# Shaping a nanobody against beta-phosphoglucomutase

The starting design is a 116-residue nanobody (VHH) modelled against a largely helical patch of beta-phosphoglucomutase from Cytophagales. All structures and outcomes here come from computation, and none reflects a measured affinity.

Target sequence: MMVYKLRYNMPIAAVLLDMDGVVVDNLPYHVDAWLLFCEQHGIPLTREIFYKELNGMNSKDTFEWFYQREMSAEEVAHLEEKKELIYRNFYADHRKAAPGLVTFLETLQKEGIPCALATSAGKGNIDFIVDGLGIRSFFKAIVGGGEVKKGKPDPEIYLKAAQILGVDPAQCWVVEDSLQGVQAGLSAGMQVVGMTTSHTAAELSHTQIQVPHFVDLFDLIHAK

Starting nanobody: QVQLVESGGGLVQPRGSLRLSCAASGFTDPIGIFSWYRQAPGKEREMVSTILLLSGSINYSDSVKGRFTISRDNAKNTVYLHMNSLKPEDTAVYYCNAKTLKISPWGQGTQVTVSS

Structure prediction before any mutation:
Amino acid sequence: MMVYKLRYNMPIAAVLLDMDGVVVDNLPYHVDAWLLFCEQHGIPLTREIFYKELNGMNSKDTFEWFYQREMSAEEVAHLEEKKELIYRNFYADHRKAAPGLVTFLETLQKEGIPCALATSAGKGNIDFIVDGLGIRSFFKAIVGGGEVKKGKPDPEIYLKAAQILGVDPAQCWVVEDSLQGVQAGLSAGMQVVGMTTSHTAAELSHTQIQVPHFVDLFDLIHAK
Amino acid sequence: QVQLVESGGGLVQPRGSLRLSCAASGFTDPIGIFSWYRQAPGKEREMVSTILLLSGSINYSDSVKGRFTISRDNAKNTVYLHMNSLKPEDTAVYYCNAKTLKISPWGQGTQVTVSS
Repeated sequence: MMVYKLRYNMPIAAVLLDMDGVVVDNLPYHVDAWLLFCEQHGIPLTREIFYKELNGMNSKDTFEWFYQREMSAEEVAHLEEKKELIYRNFYADHRKAAPGLVTFLETLQKEGIPCALATSAGKGNIDFIVDGLGIRSFFKAIVGGGEVKKGKPDPEIYLKAAQILGVDPAQCWVVEDSLQGVQAGLSAGMQVVGMTTSHTAAELSHTQIQVPHFVDLFDLIHAK
Repeated sequence: QVQLVESGGGLVQPRGSLRLSCAASGFTDPIGIFSWYRQAPGKEREMVSTILLLSGSINYSDSVKGRFTISRDNAKNTVYLHMNSLKPEDTAVYYCNAKTLKISPWGQGTQVTVSS
């Protein structure tokens, strides 16, 4: 019964989407960017180590893991820009919405359910994805990493998105793929859908529902 | 000078197999992505398969999934496309693309013809 809180007759005031691993299934391109960045900077990293130690980690923690020291926001921002330029370069011609995303967004729009994007990404990556896919008009609010003081797992980003939409957090659904993002949604008092693009369903078992893409999520919302 | 040379195309019967090769030379920057594309007469160029060389991720178009396999020989800087269960619809010029941070050159293509 609790698994079906997303059913048609359940009140949903808003849906809040993470971007990376949710709107786009782009983890391999971020992994490629990290591996190439590390090669260029003399940092030994393999894809096996990345998935074991770094998957789902924010950029500041990732750079501090690489360099084994605390790093200033300015130094992290500089290195992050180099890595994100690699990512955007390689992903540009391969940008693709997650399966079922556009149909899901159209359905929310037709049913009058506002949707927000809430992402740790900076403006450059937000514009790159949202304008590249032509989906900007579906989002009543877009909250990026630069618009909050504390990143995920802090609930600030999801609470800010709900505030902009003018909705009660308890009536919001979050779609997330990362452990830190799931914790941010739960700490915001929201219901969370785990998308299994970067973590397994078992790793996301603390979410209300686990799905691999929006096609399966859409079916669950309309289940009878 | 940067070169991508495709080979291995030819005429084949339906349900036959071919192995295409793309040899890369002259690159001064690391190649991050190799892709195979194809273009049938009167149609747009379409992605067939992509390999992200560092992460190891591989993607196939739905039309070839389960029939085609992409692979790479890192020592030779060569990418392969092993095509099985070929159909007349697979008839096209097949192009290799390699992408670095700075450039994304194309090969000249190799013709694959599957008799009807």

Numbering is sequential along each chain and follows no antibody scheme. The nanobody's CDR2 lies along the target helix carrying P28, D32 and L36, while CDR3 reaches target N89 and F90. From CDR1, I33 rests against target F90 and H94. Each variant is made from the working design, the best so far, and compared with it.

## 1. L54E

Q: Binder L54 in CDR2 lies against target D32, L35 and L36, and its backbone hydrogen-bonds to D32. What does L54E do?

A: The variant ranks worse and cannot be placed reliably on the target. Glutamate probably suits neither the greasy leucines nor the like charge of D32. L54 stays.

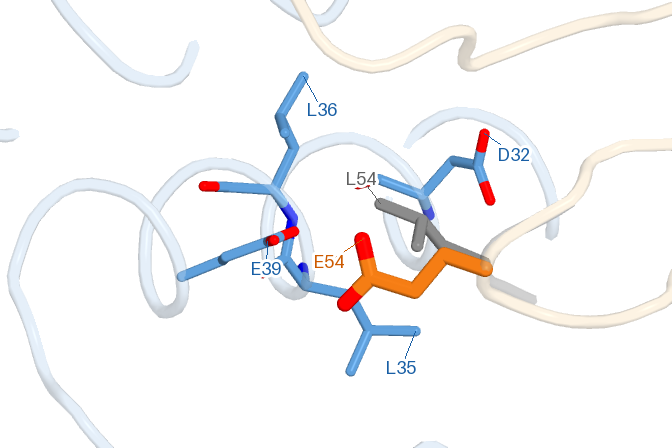
L54E overlaid on the earlier pose, with the old side chain in gray, the new one in orange and target D32, L35, L36 and E39 in blue. The close-ups each come from a single predicted structure, whose polar contacts are dashed; the text counts only contacts that most of the models share.

## 2. K102S

Q: Binder K102 in CDR3 has no consistent contact with the target. Does K102S matter?

A: The modelled interface improves, and K102S enters the working design. Serine makes no lasting contact either, so the contacts leave the gain unexplained.

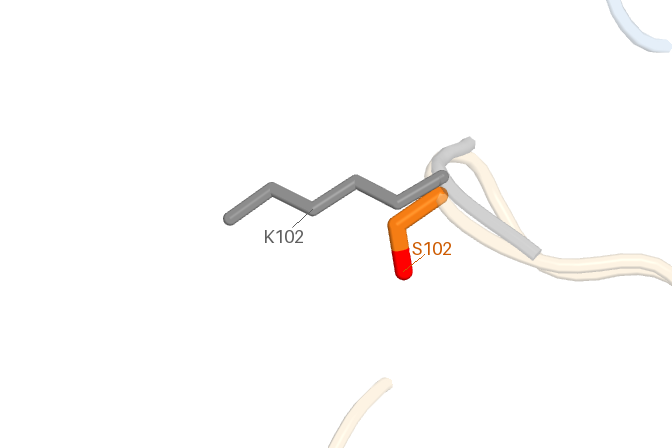
K102S, with no target residue near enough to draw.

## 3. I58T

Q: Binder I58 in CDR2 does not regularly meet the target. How does I58T fare?

A: It ranks worse, so I58 remains. Threonine also stays clear of the target, and any effect is presumably indirect.

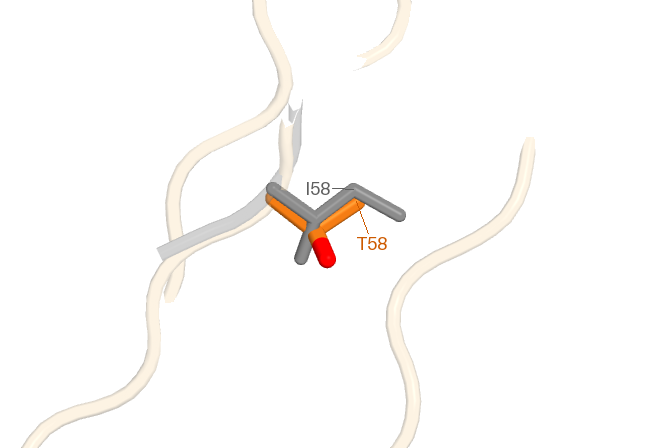
I58T, with no target residue in drawing range.

## 4. S35N

Q: Binder S35 in CDR1 only grazes target H94. What follows from S35N?

A: The mutation is predicted to diminish binding and is dropped. Asparagine hydrogen-bonds to H94, and backbone hydrogen bonds appear from binder L54, S55 and T100. However, binder K99 loses its packing against target N89, and L101 against N89 and F90. The larger side chain may shift CDR3, costing more than the new bonds return.

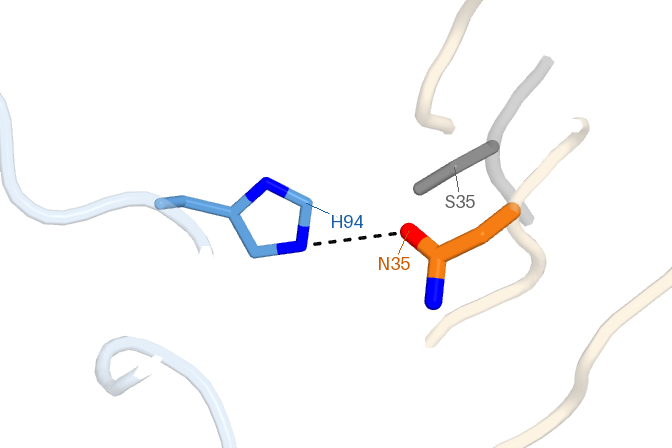
S35N beside target H94.

## 5. S55Y

Q: Binder S55 in CDR2 touches target V31 and hydrogen-bonds to the P28 backbone. It also bonds to target D32 through both side chain and backbone. What happens with S55Y?

A: The modelled interface deteriorates sharply, leaving no dependable arrangement of the chains. The ring is probably too large for a position so close to the helix. Serine is kept.

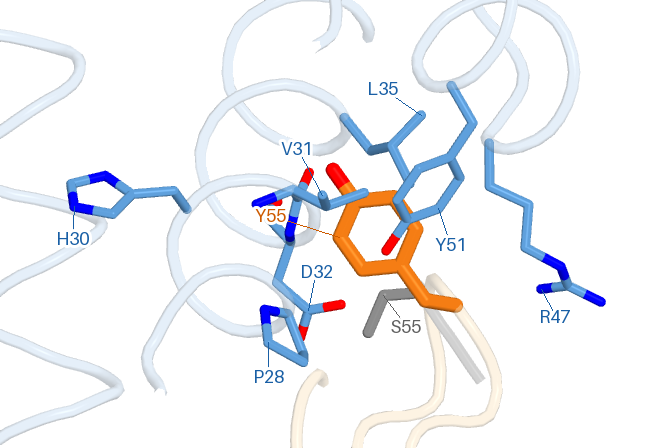
S55Y overlaid on the earlier pose, near target P28, V31, D32 and R47.

## 6. S55D

Q: The same serine meets target P28, V31 and D32. How does S55D compare with the working design?

A: It ranks far worse, with an uncertain binding mode, and is discarded. Aspartate is compact, but it likely replaces a hydrogen-bond donor to D32 with a repelling charge.

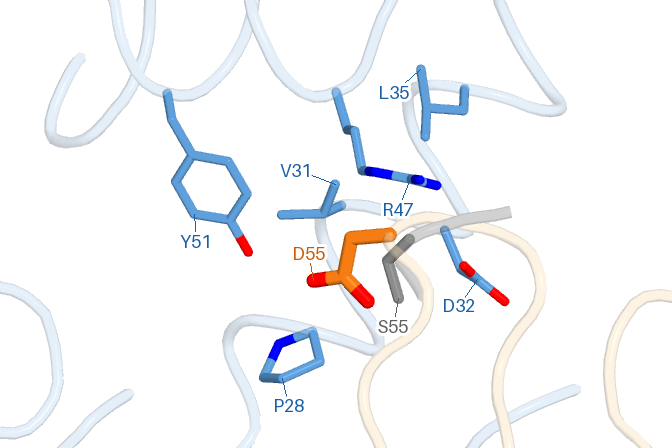
S55D overlaid on the earlier pose, near target P28, V31, D32 and R47.

## 7. K99Y

Q: Binder K99 in CDR3 runs along target N89 and F90 and hydrogen-bonds to the N89 backbone. What is the effect of K99Y?

A: K99Y is predicted to diminish binding greatly, and no trustworthy pose emerges. A rigid ring probably cannot follow lysine's flexible path, and it removes a positive charge near target D93. K99 stays.

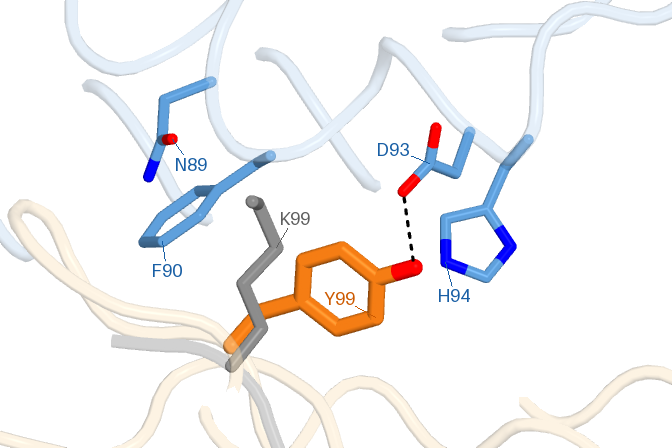
K99Y with target N89, F90, D93 and H94.

## 8. L54K

Q: In the working design, binder L54 contacts target D32, L35 and L36, with a backbone hydrogen bond to R47. What does L54K bring?

A: The variant ranks much worse and has no reliable placement, so leucine remains. Since both lysine and glutamate do poorly, hydrophobic fit against L35 and L36 appears to matter more than matching nearby charges.

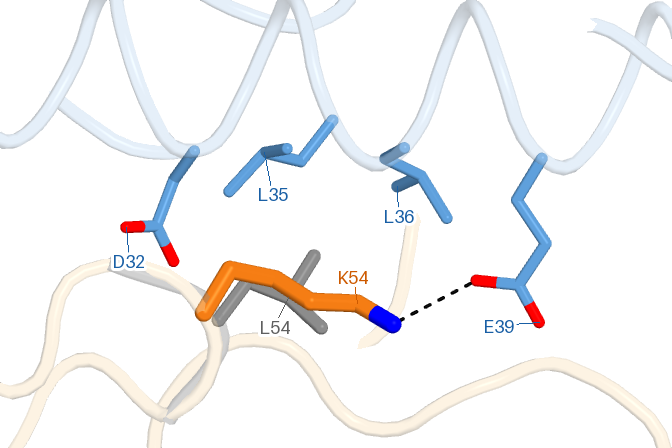
L54K with target D32, L35, L36 and E39.

## 9. L52V

Q: Binder L52 in CDR2 nestles against target P28, Y29 and D32. Where does L52V rank?

A: It ranks far worse and is rejected, with its position on the target unresolved. Valine is also hydrophobic, but it is shorter and branches nearer the backbone, so it may fail to fill the space.

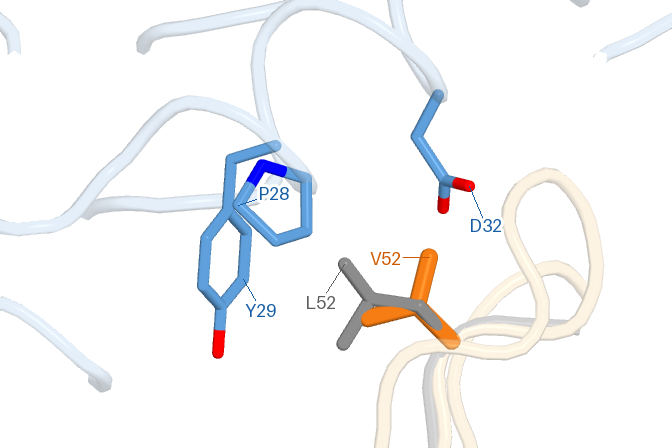
L52V overlaid on the earlier pose, with target P28, Y29 and D32.

## 10. P30R

Q: Binder P30 in CDR1 just brushes target E39. What does P30R change?

A: The mutation is predicted to boost binding substantially and joins K102S in the working design. Arginine forms a salt bridge with E39, although binder K99 loses its hydrogen bond to the target N89 backbone. Arginine's reach and positive charge likely make use of an acidic residue that proline could not engage.

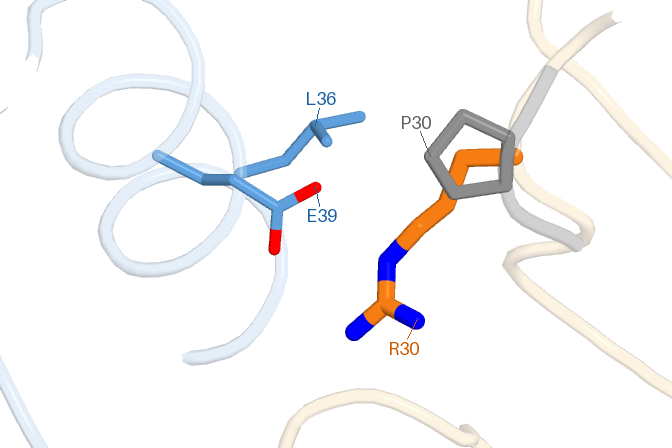
P30R with target L36 and E39.

## 11. L101S

Q: Binder L101 in CDR3 leans on target L36, I86, N89 and F90, and its backbone hydrogen-bonds to N89. What comes of L101S?

A: The ranking is essentially unchanged, and the working design keeps leucine. Serine retains contact with I86 and hydrogen-bonds to target Q40. Elsewhere, binder I33 gains contact with target Y29, and binder Y37 meets H94 and bonds to the D93 backbone, while binder S57 leaves target P28. The new interactions may roughly offset those lost.

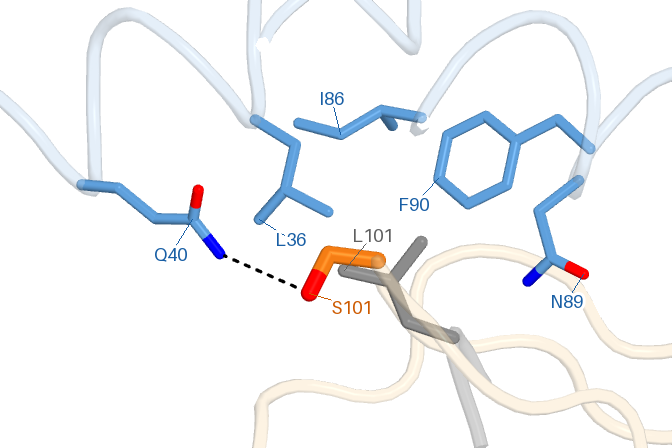
L101S among target L36, Q40, I86, N89 and F90.

## 12. R30F

Q: Binder R30 forms a salt bridge with target E39. How does the model respond to R30F?

A: The modelled interface deteriorates markedly, so R30 stays. Phenylalanine only skims target L36, and a salt bridge gained between binder K99 and target D93 does not compensate. This supports charge pairing, more than bulk or the removal of proline, as the source of arginine's advantage.

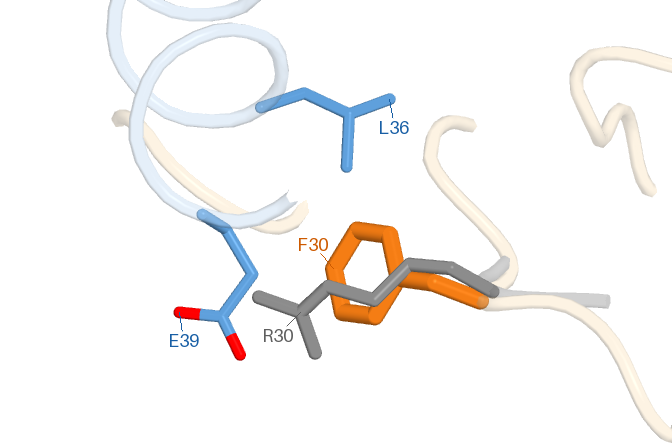
R30F with target L36 and E39.

## 13. S55K

Q: Binder S55 now rests against target R47, with backbone hydrogen bonds to D32 and R47 and a side-chain bond to D32. What results from S55K?

A: A steep drop in binding is predicted, and the complex cannot be modelled with confidence. Lysine could in principle pair with D32, but it is probably too long here and may be repelled by R47. Serine remains.

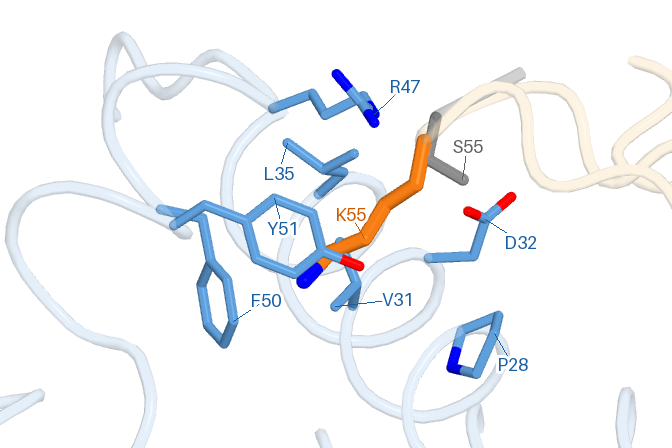
S55K overlaid on the earlier pose, near target V31, D32, R47 and Y51.

## 14. L101W

Q: Binder L101 contacts target L36, I86, N89 and F90. How does L101W perform?

A: It ranks far worse and is set aside. Tryptophan lies against target Q40 and I86, giving up L36, N89 and F90, while binder I33, T50 and S55 gain some packing. Serine lost those same partners without penalty, so the likelier problem is that the large ring does not fit.

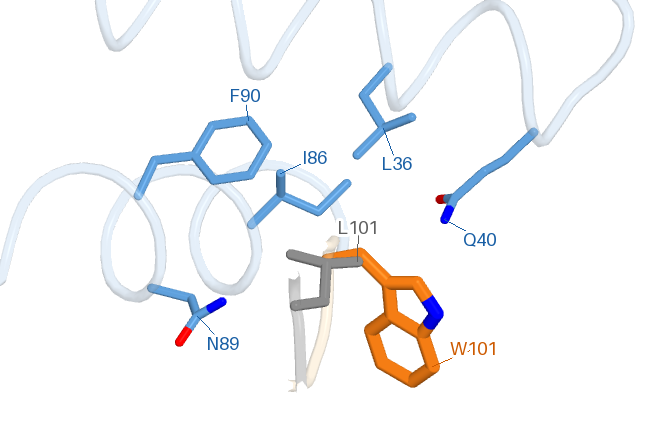
L101W among target L36, Q40, I86, N89 and F90.

## 15. T50S

Q: Binder T50 in CDR2 makes glancing contact with target Y29 and H94. What does T50S do?

A: The modelled interface deteriorates, and threonine is retained. Serine keeps only the faint contact with H94. The missing methyl group may have helped fill space near Y29, though such light contacts are thin evidence.

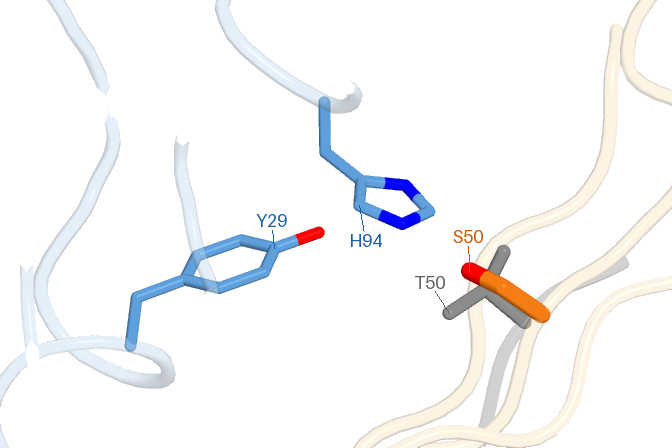
T50S with target Y29 and H94.

## 16. G32Y

Q: Binder G32 in CDR1 lightly touches target D32 and F90. What is the outcome of G32Y?

A: The variant ranks better and becomes the working design. Tyrosine settles against target L36 and F90, and binder K99 regains its hydrogen bond to the N89 backbone, while L101 loses packing against target I86 and N89. The ring likely covers hydrophobic surface that glycine left open.

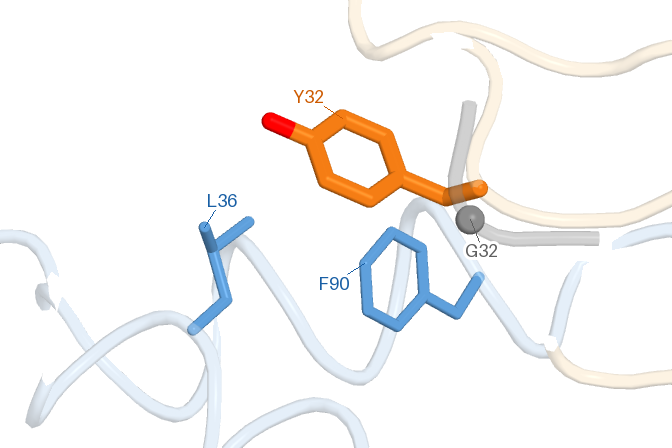
G32Y with target L36 and F90.

## 17. S55L

Q: Binder S55 hydrogen-bonds to target D32 through its backbone and side chain, and touches R47. How does S55L turn out?

A: S55L is predicted to diminish binding severely and yields no credible pose, so it is not adopted. Tyrosine, aspartate, lysine and leucine differ in chemistry, but all are larger than serine. The position seems to need a small hydrogen-bond donor.

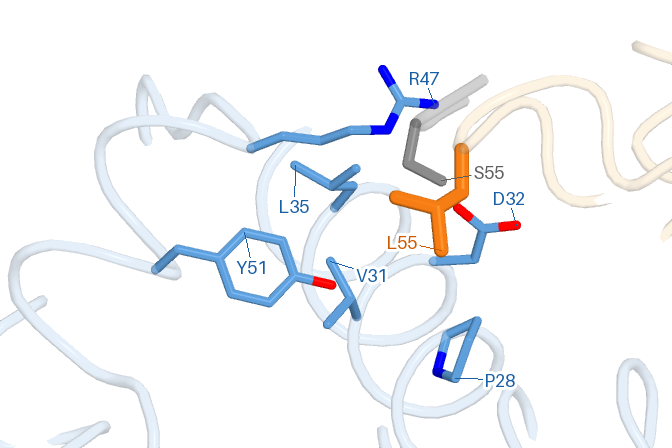
S55L near target P28, V31, D32, L35 and R47.

## What this target wants from a binder

The best design carries P30R+G32Y+K102S. It ranks far better than the start, and its interface is predicted with confidence.

Final nanobody: QVQLVESGGGLVQPRGSLRLSCAASGFTDRIYIFSWYRQAPGKEREMVSTILLLSGSINYSDSVKGRFTISRDNAKNTVYLHMNSLKPEDTAVYYCNAKTLSISPWGQGTQVTVSS

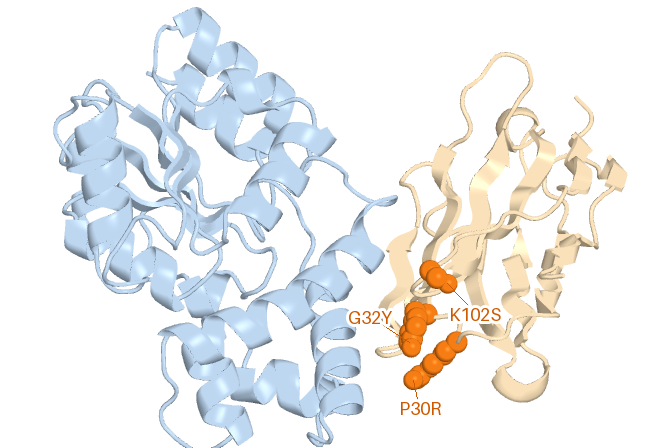
The final complex, with the target in pale blue, the binder in pale orange and side chains that differ from the start as orange spheres.

The predictions favor a closely fitted CDR2 around target D32. Binder L52 meets target P28 and Y29, L54 covers L35 and L36, and the small hydroxyl side chain of S55 bonds to D32. Shortening L52, charging position 54 and enlarging position 55 are all disfavored.

In CDR1, the models prefer a long, positive side chain at binder position 30 to pair with target E39, and an aromatic ring at position 32 against target L36 and F90. Binder I33, which was not varied, adds hydrophobic contact with target Y29, F90 and H94.

In CDR3, they favor flexible K99 along target N89 and F90, with leucine or serine at binder position 101. Tyrosine at 99 and tryptophan at 101 are best avoided.

Binder positions with little or no target contact also affect the predictions, which favor keeping S35, T50 and I58 and using serine at 102. An added hydrogen bond, as with S35N, need not improve the modelled interface when packing is lost elsewhere.